Nanobody design against a Sphingobacteriaceae RNA polymerase alpha subunit C-terminal domain-containing protein

The target was a Sphingobacteriaceae protein containing an RNA polymerase alpha subunit C-terminal domain, and the sequence used may be just one domain of it. The binding site was mostly helical, with a mix of nonpolar, polar and charged side chains. All structures and effects on binding below are a prediction model's estimates, and none was measured.

Target sequence: MPYAEIILNTPITGLEFSEEFKRKAMQLGFHSLTGLLEHQPSELLKFPGFGYRMLTEYISFMEKEKLGKYIMP

Starting nanobody: QVQLQESGGGLVQAGGSLRLSCTYSGQTFNIALLGWFRQAPGKERETVATIFISIGLKQYADAVKGRFTISRDNAKDTVYLEMNSLKPEDTAVYYCASFQRSPSGSVTENWGQGTQVTVSS

Structure prediction before any mutation:
């Protein structure tokens, strides 16, 4: 099974995110990275509580896992 | 810690151009995002432009799209904001900010002291 598919389908609560990120993601209904990837970063910033701290953590995680190519510009 | 210093602000006539610079120093290898933000008197601070370093993703506020350009010179540890077709409503203090991710995943931010941009009609 491809590594990317495993990480993309792992619940956010099971990934190496801060506890604050996990809590806010769940409050917004984001349970996996696939849900976040459905939005451009500029669209994510429009969700209440999804600011630059959240966006920075999300994009940095995707880059660390070599999944940055999946992020819509 | 990351230290940021803005420069290049000033007084300019409407329709004119200005280039802001922000040098960053300190523990800069952890910086994930650099950005320009602005605050006009009596208003909340707002995003102007951001750049995510690792993927080169640039984002702009709607009010500045097509007029402002963010760029980075990695050799000089400097981020720029090139502002063209300036309008009086662009008048504000412009701040440079960095957002960095710790090994634990938490994100911290640092801000410069700001540089005044005043656009006269």
């Amino acid at each position: 099974m491809p590594y990317a598919e495993i990480i993309l389908n792992t619940p956010i609560t099971g990934l190496e995110f801060s506890e604050e990120f996990k809590r806010k993601a769940m409050q917004l209904g984001f349970h996996s990275l696939t849900g976040l990837l459905e939005h451009q970063p500029s669209e994510l910033l429009k969700f209440p509580g999804f600011g630059y701290r959240m966006l920075t953590e999300y994009i940095s995680f995707m880059e660390k896992e070599k999944l940055g190519k999946y992020i819509m510009p | 810690q990351v230290q940021l210093q803005e420069s290049g602000g000033g007084l300019v006539q409407a329709g004119g151009s200005l280039r802001l610079s922000c040098t960053y120093s300190g523990q800069t290898f952890n910086i994930a995002l650099l950005g320009w933000f602005r605050q006009a008197p009596g208003k909340e601070r707002e995003t102007v432009a951001t750049i995510f370093i690792s993927i080169g993703l640039k984002q702009y506020a709607d009010a500045v799209k097509g007029r402002f350009t963010i760029s980075r010179d990695n050799a000089k540890d400097t981020v720029y904001l090139e502002m063209n077709s300036l309008k009086p409503e662009d008048t504000a203090v412009y701040y440079c900010a960095s957002f960095q991710r710790s090994p634990s995943g938490s994100v911290t931010e640092n801000w410069g002291q700001g540089t005044q941009v005043t656009v006269s009609s």

Residues are numbered sequentially along each chain, without an antibody numbering scheme. In the starting model, nanobody L33, F37, T47, T50 and F99 surrounded target Y52. CDR2 lay against target P41, S42, L55, I59 and E63, while CDR3 covered R53, T56, E57, S60 and F61. Every swap was in the nanobody. Each variant was built on and compared with the reference, meaning the best design so far, initially the starting nanobody.

A32R+T108W was predicted to bind more weakly than the reference. A32 in CDR1 had only grazed target T56 and S60, and T108 in CDR3 had grazed target R53. Both replacements were much larger and may have crowded the interface, but the model could not place the variant reliably, and neither swap was tested alone.

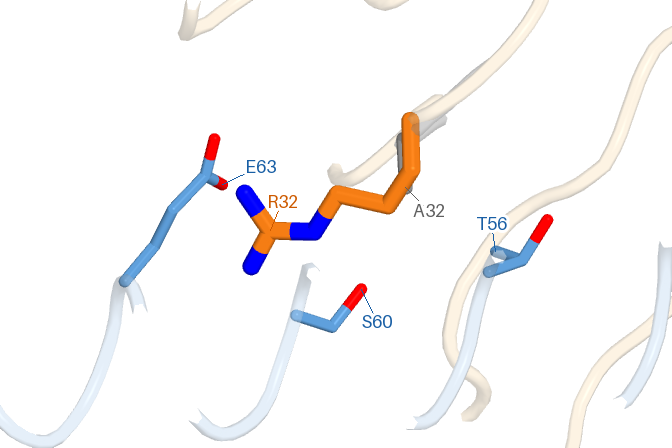
A32R beside target T56, S60 and E63, with the old side chain gray, the new one orange and target residues blue, as in all close-ups. The close-ups each come from a single predicted structure, whose polar contacts are dashed; only those that persist from model to model count as bonds in the text.

E109A was predicted to destabilize the complex. E109 in CDR3 had formed a salt bridge with target R53, which alanine cannot do, and no dependable binding arrangement emerged. As this was a single swap, it suggested that the charge pair helped hold the loop on the target.

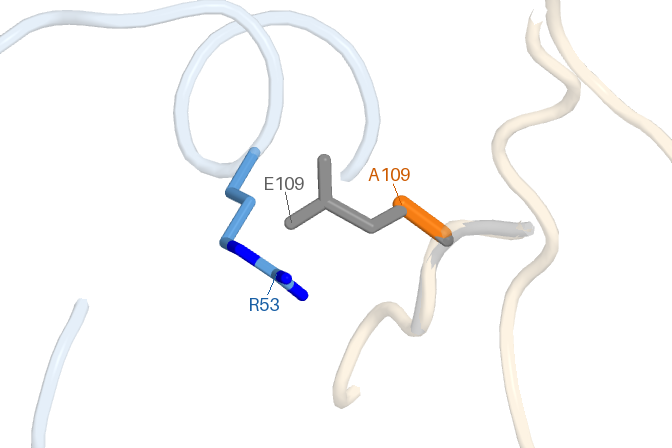
E109A with target R53.

S54A+F99R was inferior by the score. S54 in CDR2 had hydrogen-bonded to target E63, and F99 in CDR3 had rested against target Y52 and T56. Alanine removed the hydroxyl, while arginine replaced an aromatic ring with a positive charge near target R53. Either could have hurt, and the variant's position was too uncertain to tell.

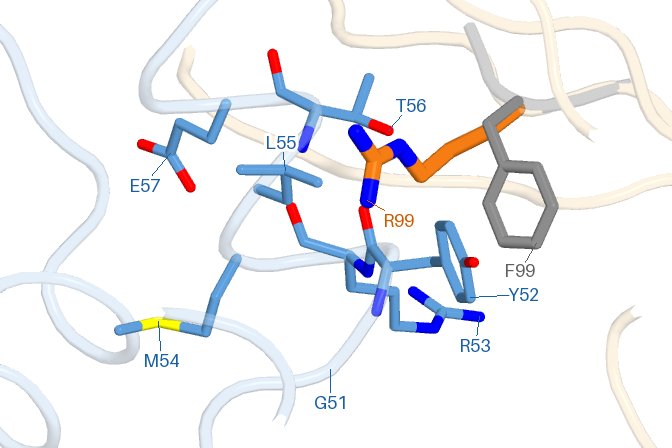
F99R laid onto the reference's pose, with target residues G51 through E57.

T50Y was less likely to bind, by the model. The small T50 in CDR2 had sat directly against target Y52, and with tyrosine there the nanobody had no well-defined placement. A second large ring probably did not fit in a space already enclosing the target's tyrosine.

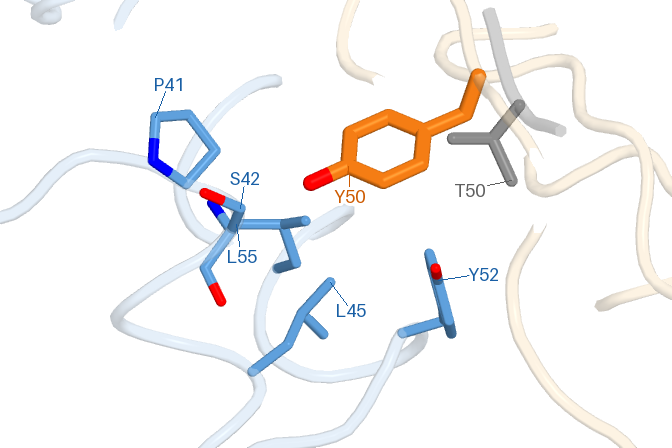
T50Y among target P41, S42, L45, Y52 and L55.

The model predicted weaker binding for G105H+T108Q. Both positions were on the CDR3 fringe, G105 just reaching target S18 and E57, and T108 just reaching target R53. Glycine permits backbone shapes that other residues resist, so the loop may have been disturbed, but those faint contacts and the uncertain complex did not explain the result.

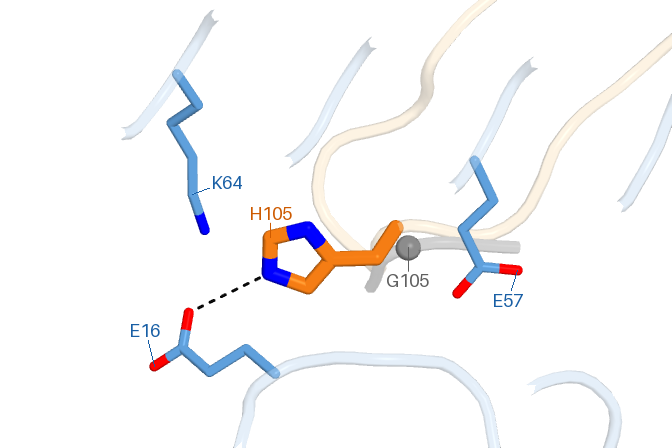
G105H near target E16, E57 and K64.

I55M+F99V came out inferior by the score and could not be positioned with confidence. I55 in CDR2 had leaned on target I59 and E63, and F99 on target Y52 and T56. Both swaps kept nonpolar character, but methionine is more flexible than isoleucine and valine covers less surface than phenylalanine. Shape may therefore have mattered at one or both positions.

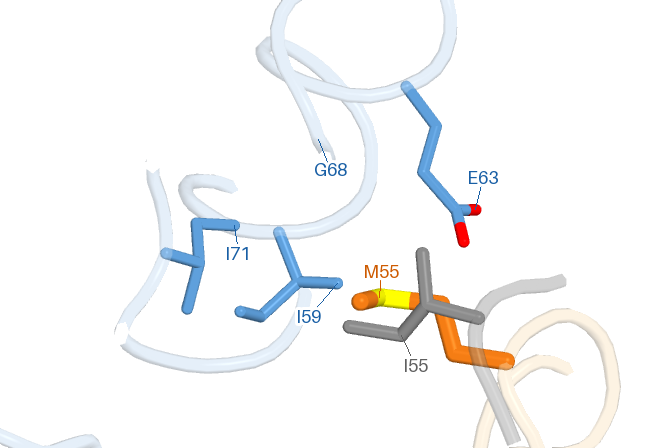
I55M with target I59, E63, G68 and I71.

L33N+F99Q was predicted to bind about as tightly as the reference, which was retained. L33 in CDR1 and F99 had both touched target Y52. The two new amides instead hydrogen-bonded to target T56, with Q99 also packing against it, and framework T47 lost its hydrogen bond to target Y52. The new polar contacts seem to have roughly repaid what was lost around the tyrosine.

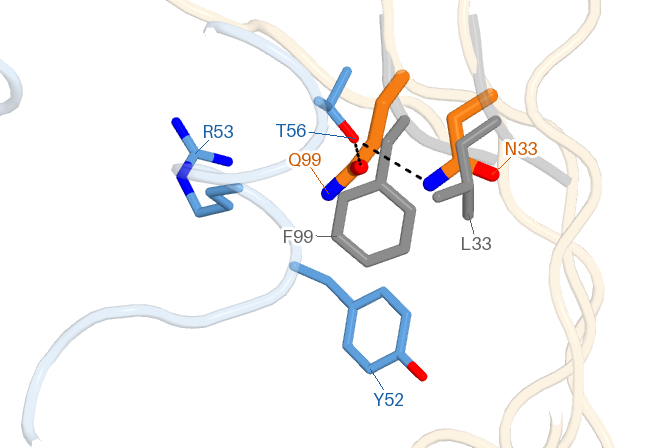
L33N+F99Q with target Y52, R53 and T56.

T50S+G105A left the predicted stability essentially unchanged and was not carried forward. S50 kept threonine's contact with target Y52 and added a hydrogen bond to it, while nanobody T47 lost its own. A105 remained peripheral, brushing target E16, S18 and E57. Elsewhere, nanobody F99 gained contact with target R53 and nanobody S54 stopped packing against target E63. These small residues were apparently tolerated, with gains and losses cancelling.

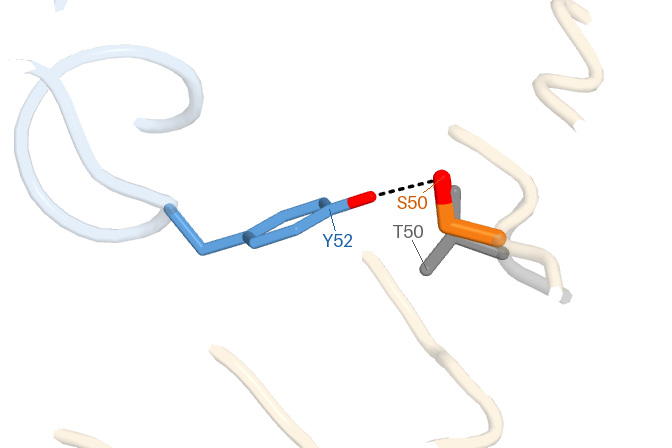
T50S beside target Y52.

For L57Y+G105K, the model judged binding less likely. L57 in CDR2 had fitted against target P41 and P73, a nonpolar patch that may not suit a larger ring with a hydroxyl. Lysine also put a long chain where G105 had none, and the nearby target E57 evidently offered no net rescue. With no trustworthy placement, the two effects could not be separated.

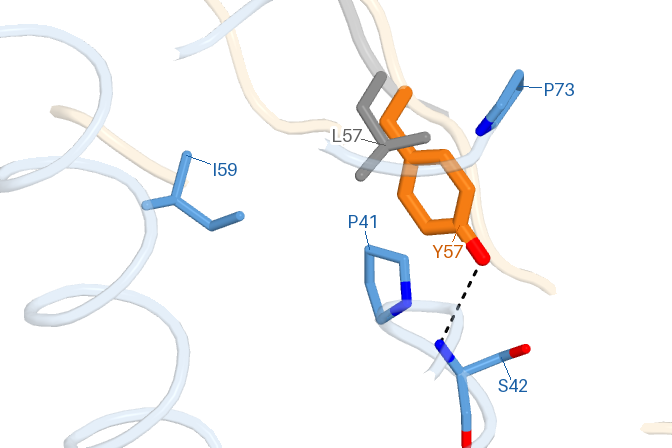
L57Y among target P41, S42, I59 and P73.

I55D+V107Y was predicted to destabilize the complex, and its geometry was unresolved. Aspartate replaced an isoleucine that had touched target I59 and E63, plausibly bringing two negative charges together. V107 in CDR3 had nestled against target R53, T56 and E57, with its backbone hydrogen-bonded to R53. A bulky tyrosine could have pushed that backbone away.

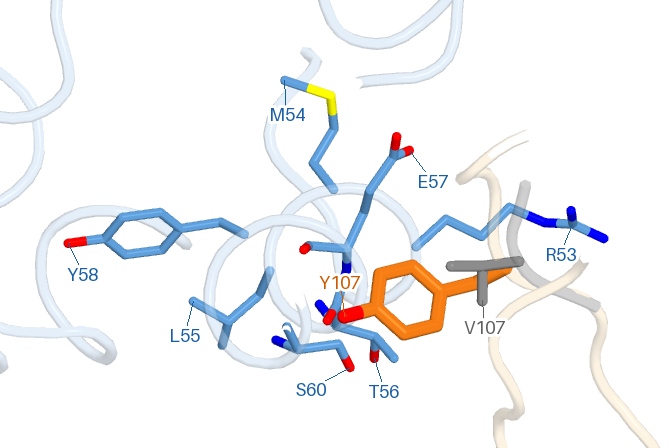
V107Y laid onto the reference's pose, with target residues R53 through Y58 and S60.

L33I was predicted to bind more weakly. Leucine had packed against target Y52, and its isomer left the model unsure where the nanobody sat. Isoleucine branches closer to the backbone, which may have altered the fit, though the contacts gave no direct explanation.

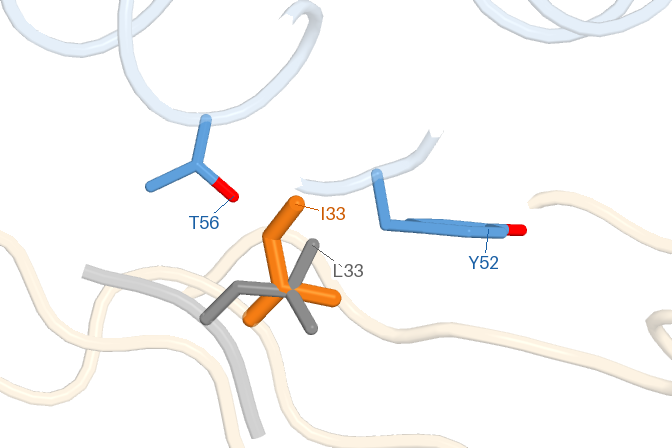
L33I with target Y52 and T56.

F99Y+T108S was superior by the score and became the reference. Y99 kept phenylalanine's contacts with target Y52 and T56 and also packed against target R53. S108, like threonine before it, hardly reached that arginine. Keeping the ring while adding a polar tip plausibly suited this partly polar surface, although the gain could not be assigned to either swap alone.

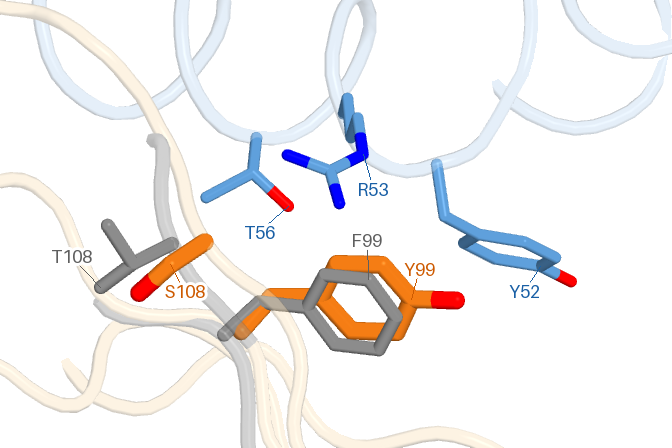
F99Y+T108S with target Y52, R53 and T56.

R101Y was predicted to bind far more tightly and was carried forward as the new reference. R101 in CDR3 had hydrogen-bonded to the backbone of target E16 and touched target S60, but its positive charge lay close to target K64. Y101 gave up the backbone bond, packed against target E57 and S60, and hydrogen-bonded to K64. This single swap appears to have turned a repulsion into a favorable contact while laying a ring against the helix.

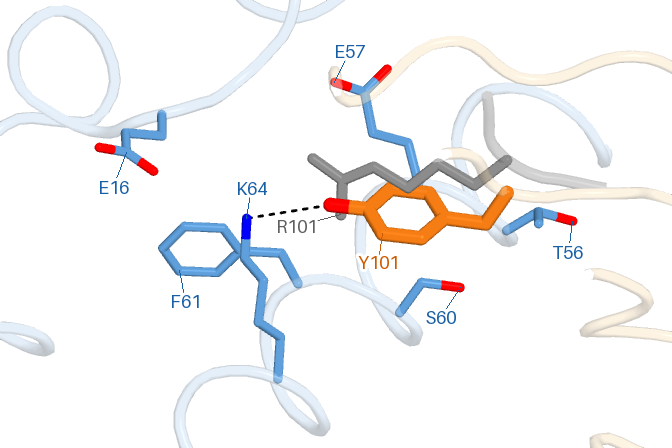
R101Y among target E16, T56, E57, S60, F61 and K64.

T50L+S108A was much less likely to bind, by the model, which found no convincing placement for it. T50 had adjoined target Y52, whereas S108 had made only a glancing contact with target R53. Crowding at position 50 would agree with the earlier variants, where serine was tolerated and tyrosine was not, but the loss of the S108 hydroxyl may also have contributed.

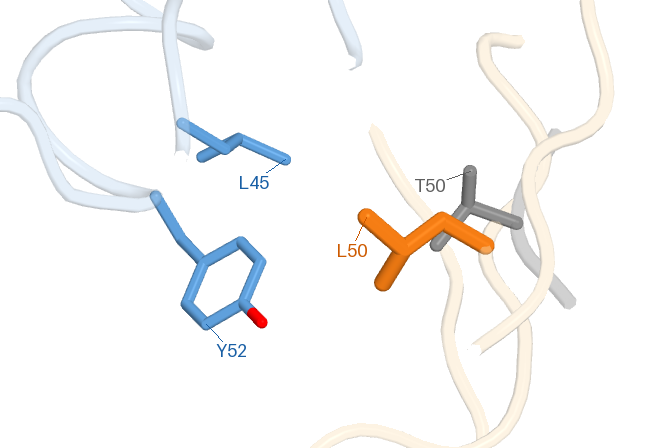
T50L beside target L45 and Y52.

L33I+Y101T was predicted to destabilize the complex severely. This time I33 did settle against target Y52 and L55, and nanobody F52 gained contact with target P41. However, the short T101 only skimmed target T56 and S60, losing the tyrosine's packing and its bond to target K64. Threonine was uncharged too, so removing the repulsion was probably only part of tyrosine's benefit. Since L33I had been unfavorable alone, both swaps may have shared in the drop.

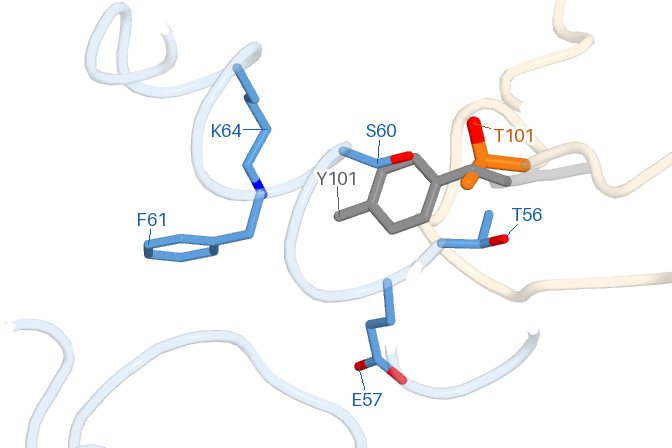
Y101T with target T56, E57, S60, F61 and K64.

Much weaker binding was predicted for A32L. Alanine had made only slight contact with target T56 and S60, and the leucine variant could not be placed with any certainty. Together with the earlier arginine variant, this suggested that position 32 had little spare room despite its sparse contacts.

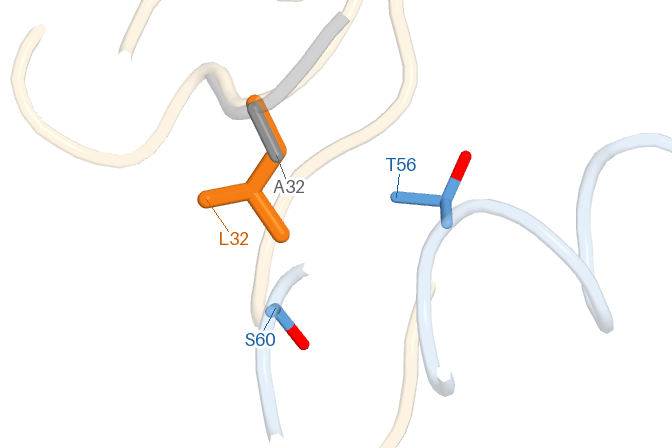
A32L beside target T56 and S60.

S54Y+Q59N was far inferior by the score. In the current reference, S54 packed against target E63, and Q59 in CDR2 only brushed target S42 and P73. Y54 kept the E63 contact and added target S60, while the shorter N59 retained just a faint contact with S42. These modest changes did not account for so large a drop.

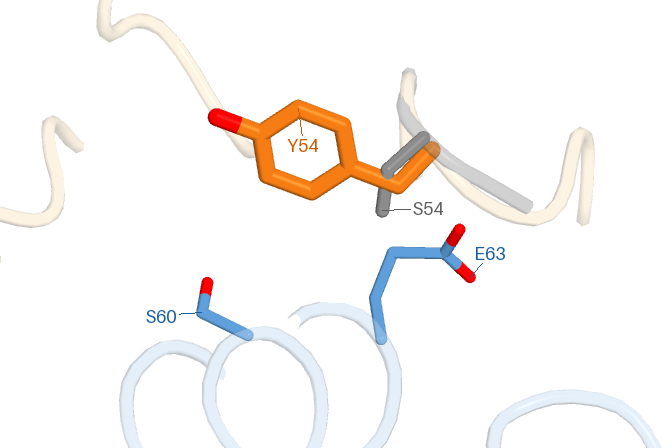
S54Y with target S60 and E63.

T28I+S54R was predicted to stabilize the complex and became the reference. Position 28 in CDR1 made no consistent target contact as either residue. R54 kept serine's packing against target E63 and added a salt bridge to it. Nanobody F52 also gained contact with target T56, while nanobody I55 lost contact with target I59. The new charge pair was the likeliest source of the gain, though an indirect effect of T28I was not excluded.

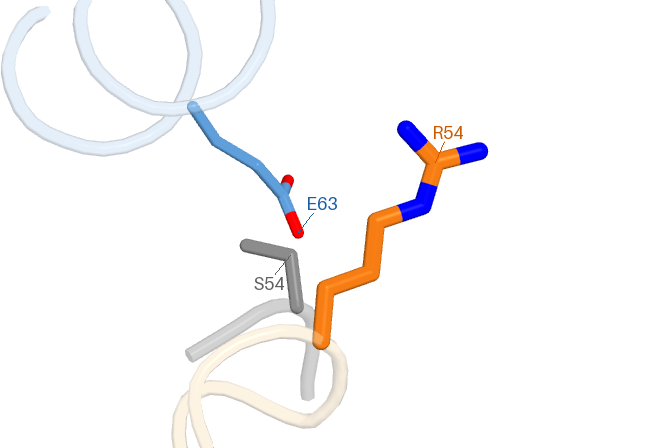
S54R with target E63.

This last reference, T28I+S54R+F99Y+R101Y+T108S relative to the start, was the best design overall. It was predicted to bind far more tightly than the starting nanobody, and its interface was modelled with confidence.

Final nanobody: QVQLQESGGGLVQAGGSLRLSCTYSGQIFNIALLGWFRQAPGKERETVATIFIRIGLKQYADAVKGRFTISRDNAKDTVYLEMNSLKPEDTAVYYCASYQYSPSGSVSENWGQGTQVTVSS

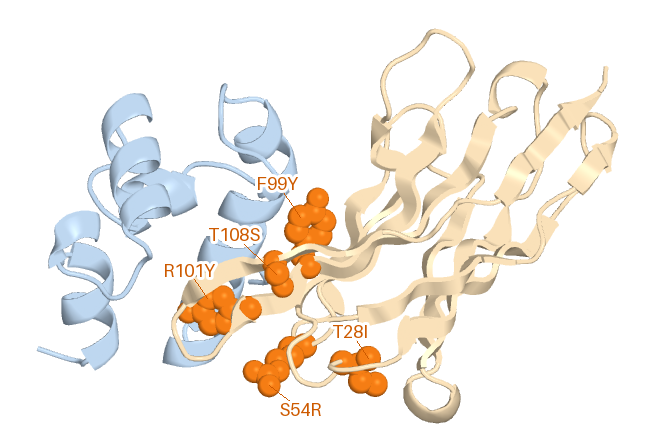
The final complex, with the target pale blue, the nanobody pale orange and side chains that differ from the start as orange spheres.

Overall, the predictions favored a close fit around target Y52, supplied by nanobody L33, F37, T47, a small hydroxyl-bearing residue at 50 and an aromatic ring at 99, although paired amides at 33 and 99 did about as well as leucine and phenylalanine. They also favored matching the target's charged side chains: glutamate at 109 for target R53, arginine at 54 for target E63, and tyrosine at 101 to lie against target E57 and S60 and hydrogen-bond to K64. Nonpolar F52, I55 and L57 in CDR2 and the compact V107 in CDR3 completed the interface.

The clearest things to avoid, by the model, were a positive charge beside target K64, loss of the salt bridge to target R53, added bulk at nanobody positions 32 and 50, and isoleucine at 33. Large residues at 105, 107 and 108 and an acid at 55 also appeared unfavorable, but that evidence came only from paired swaps.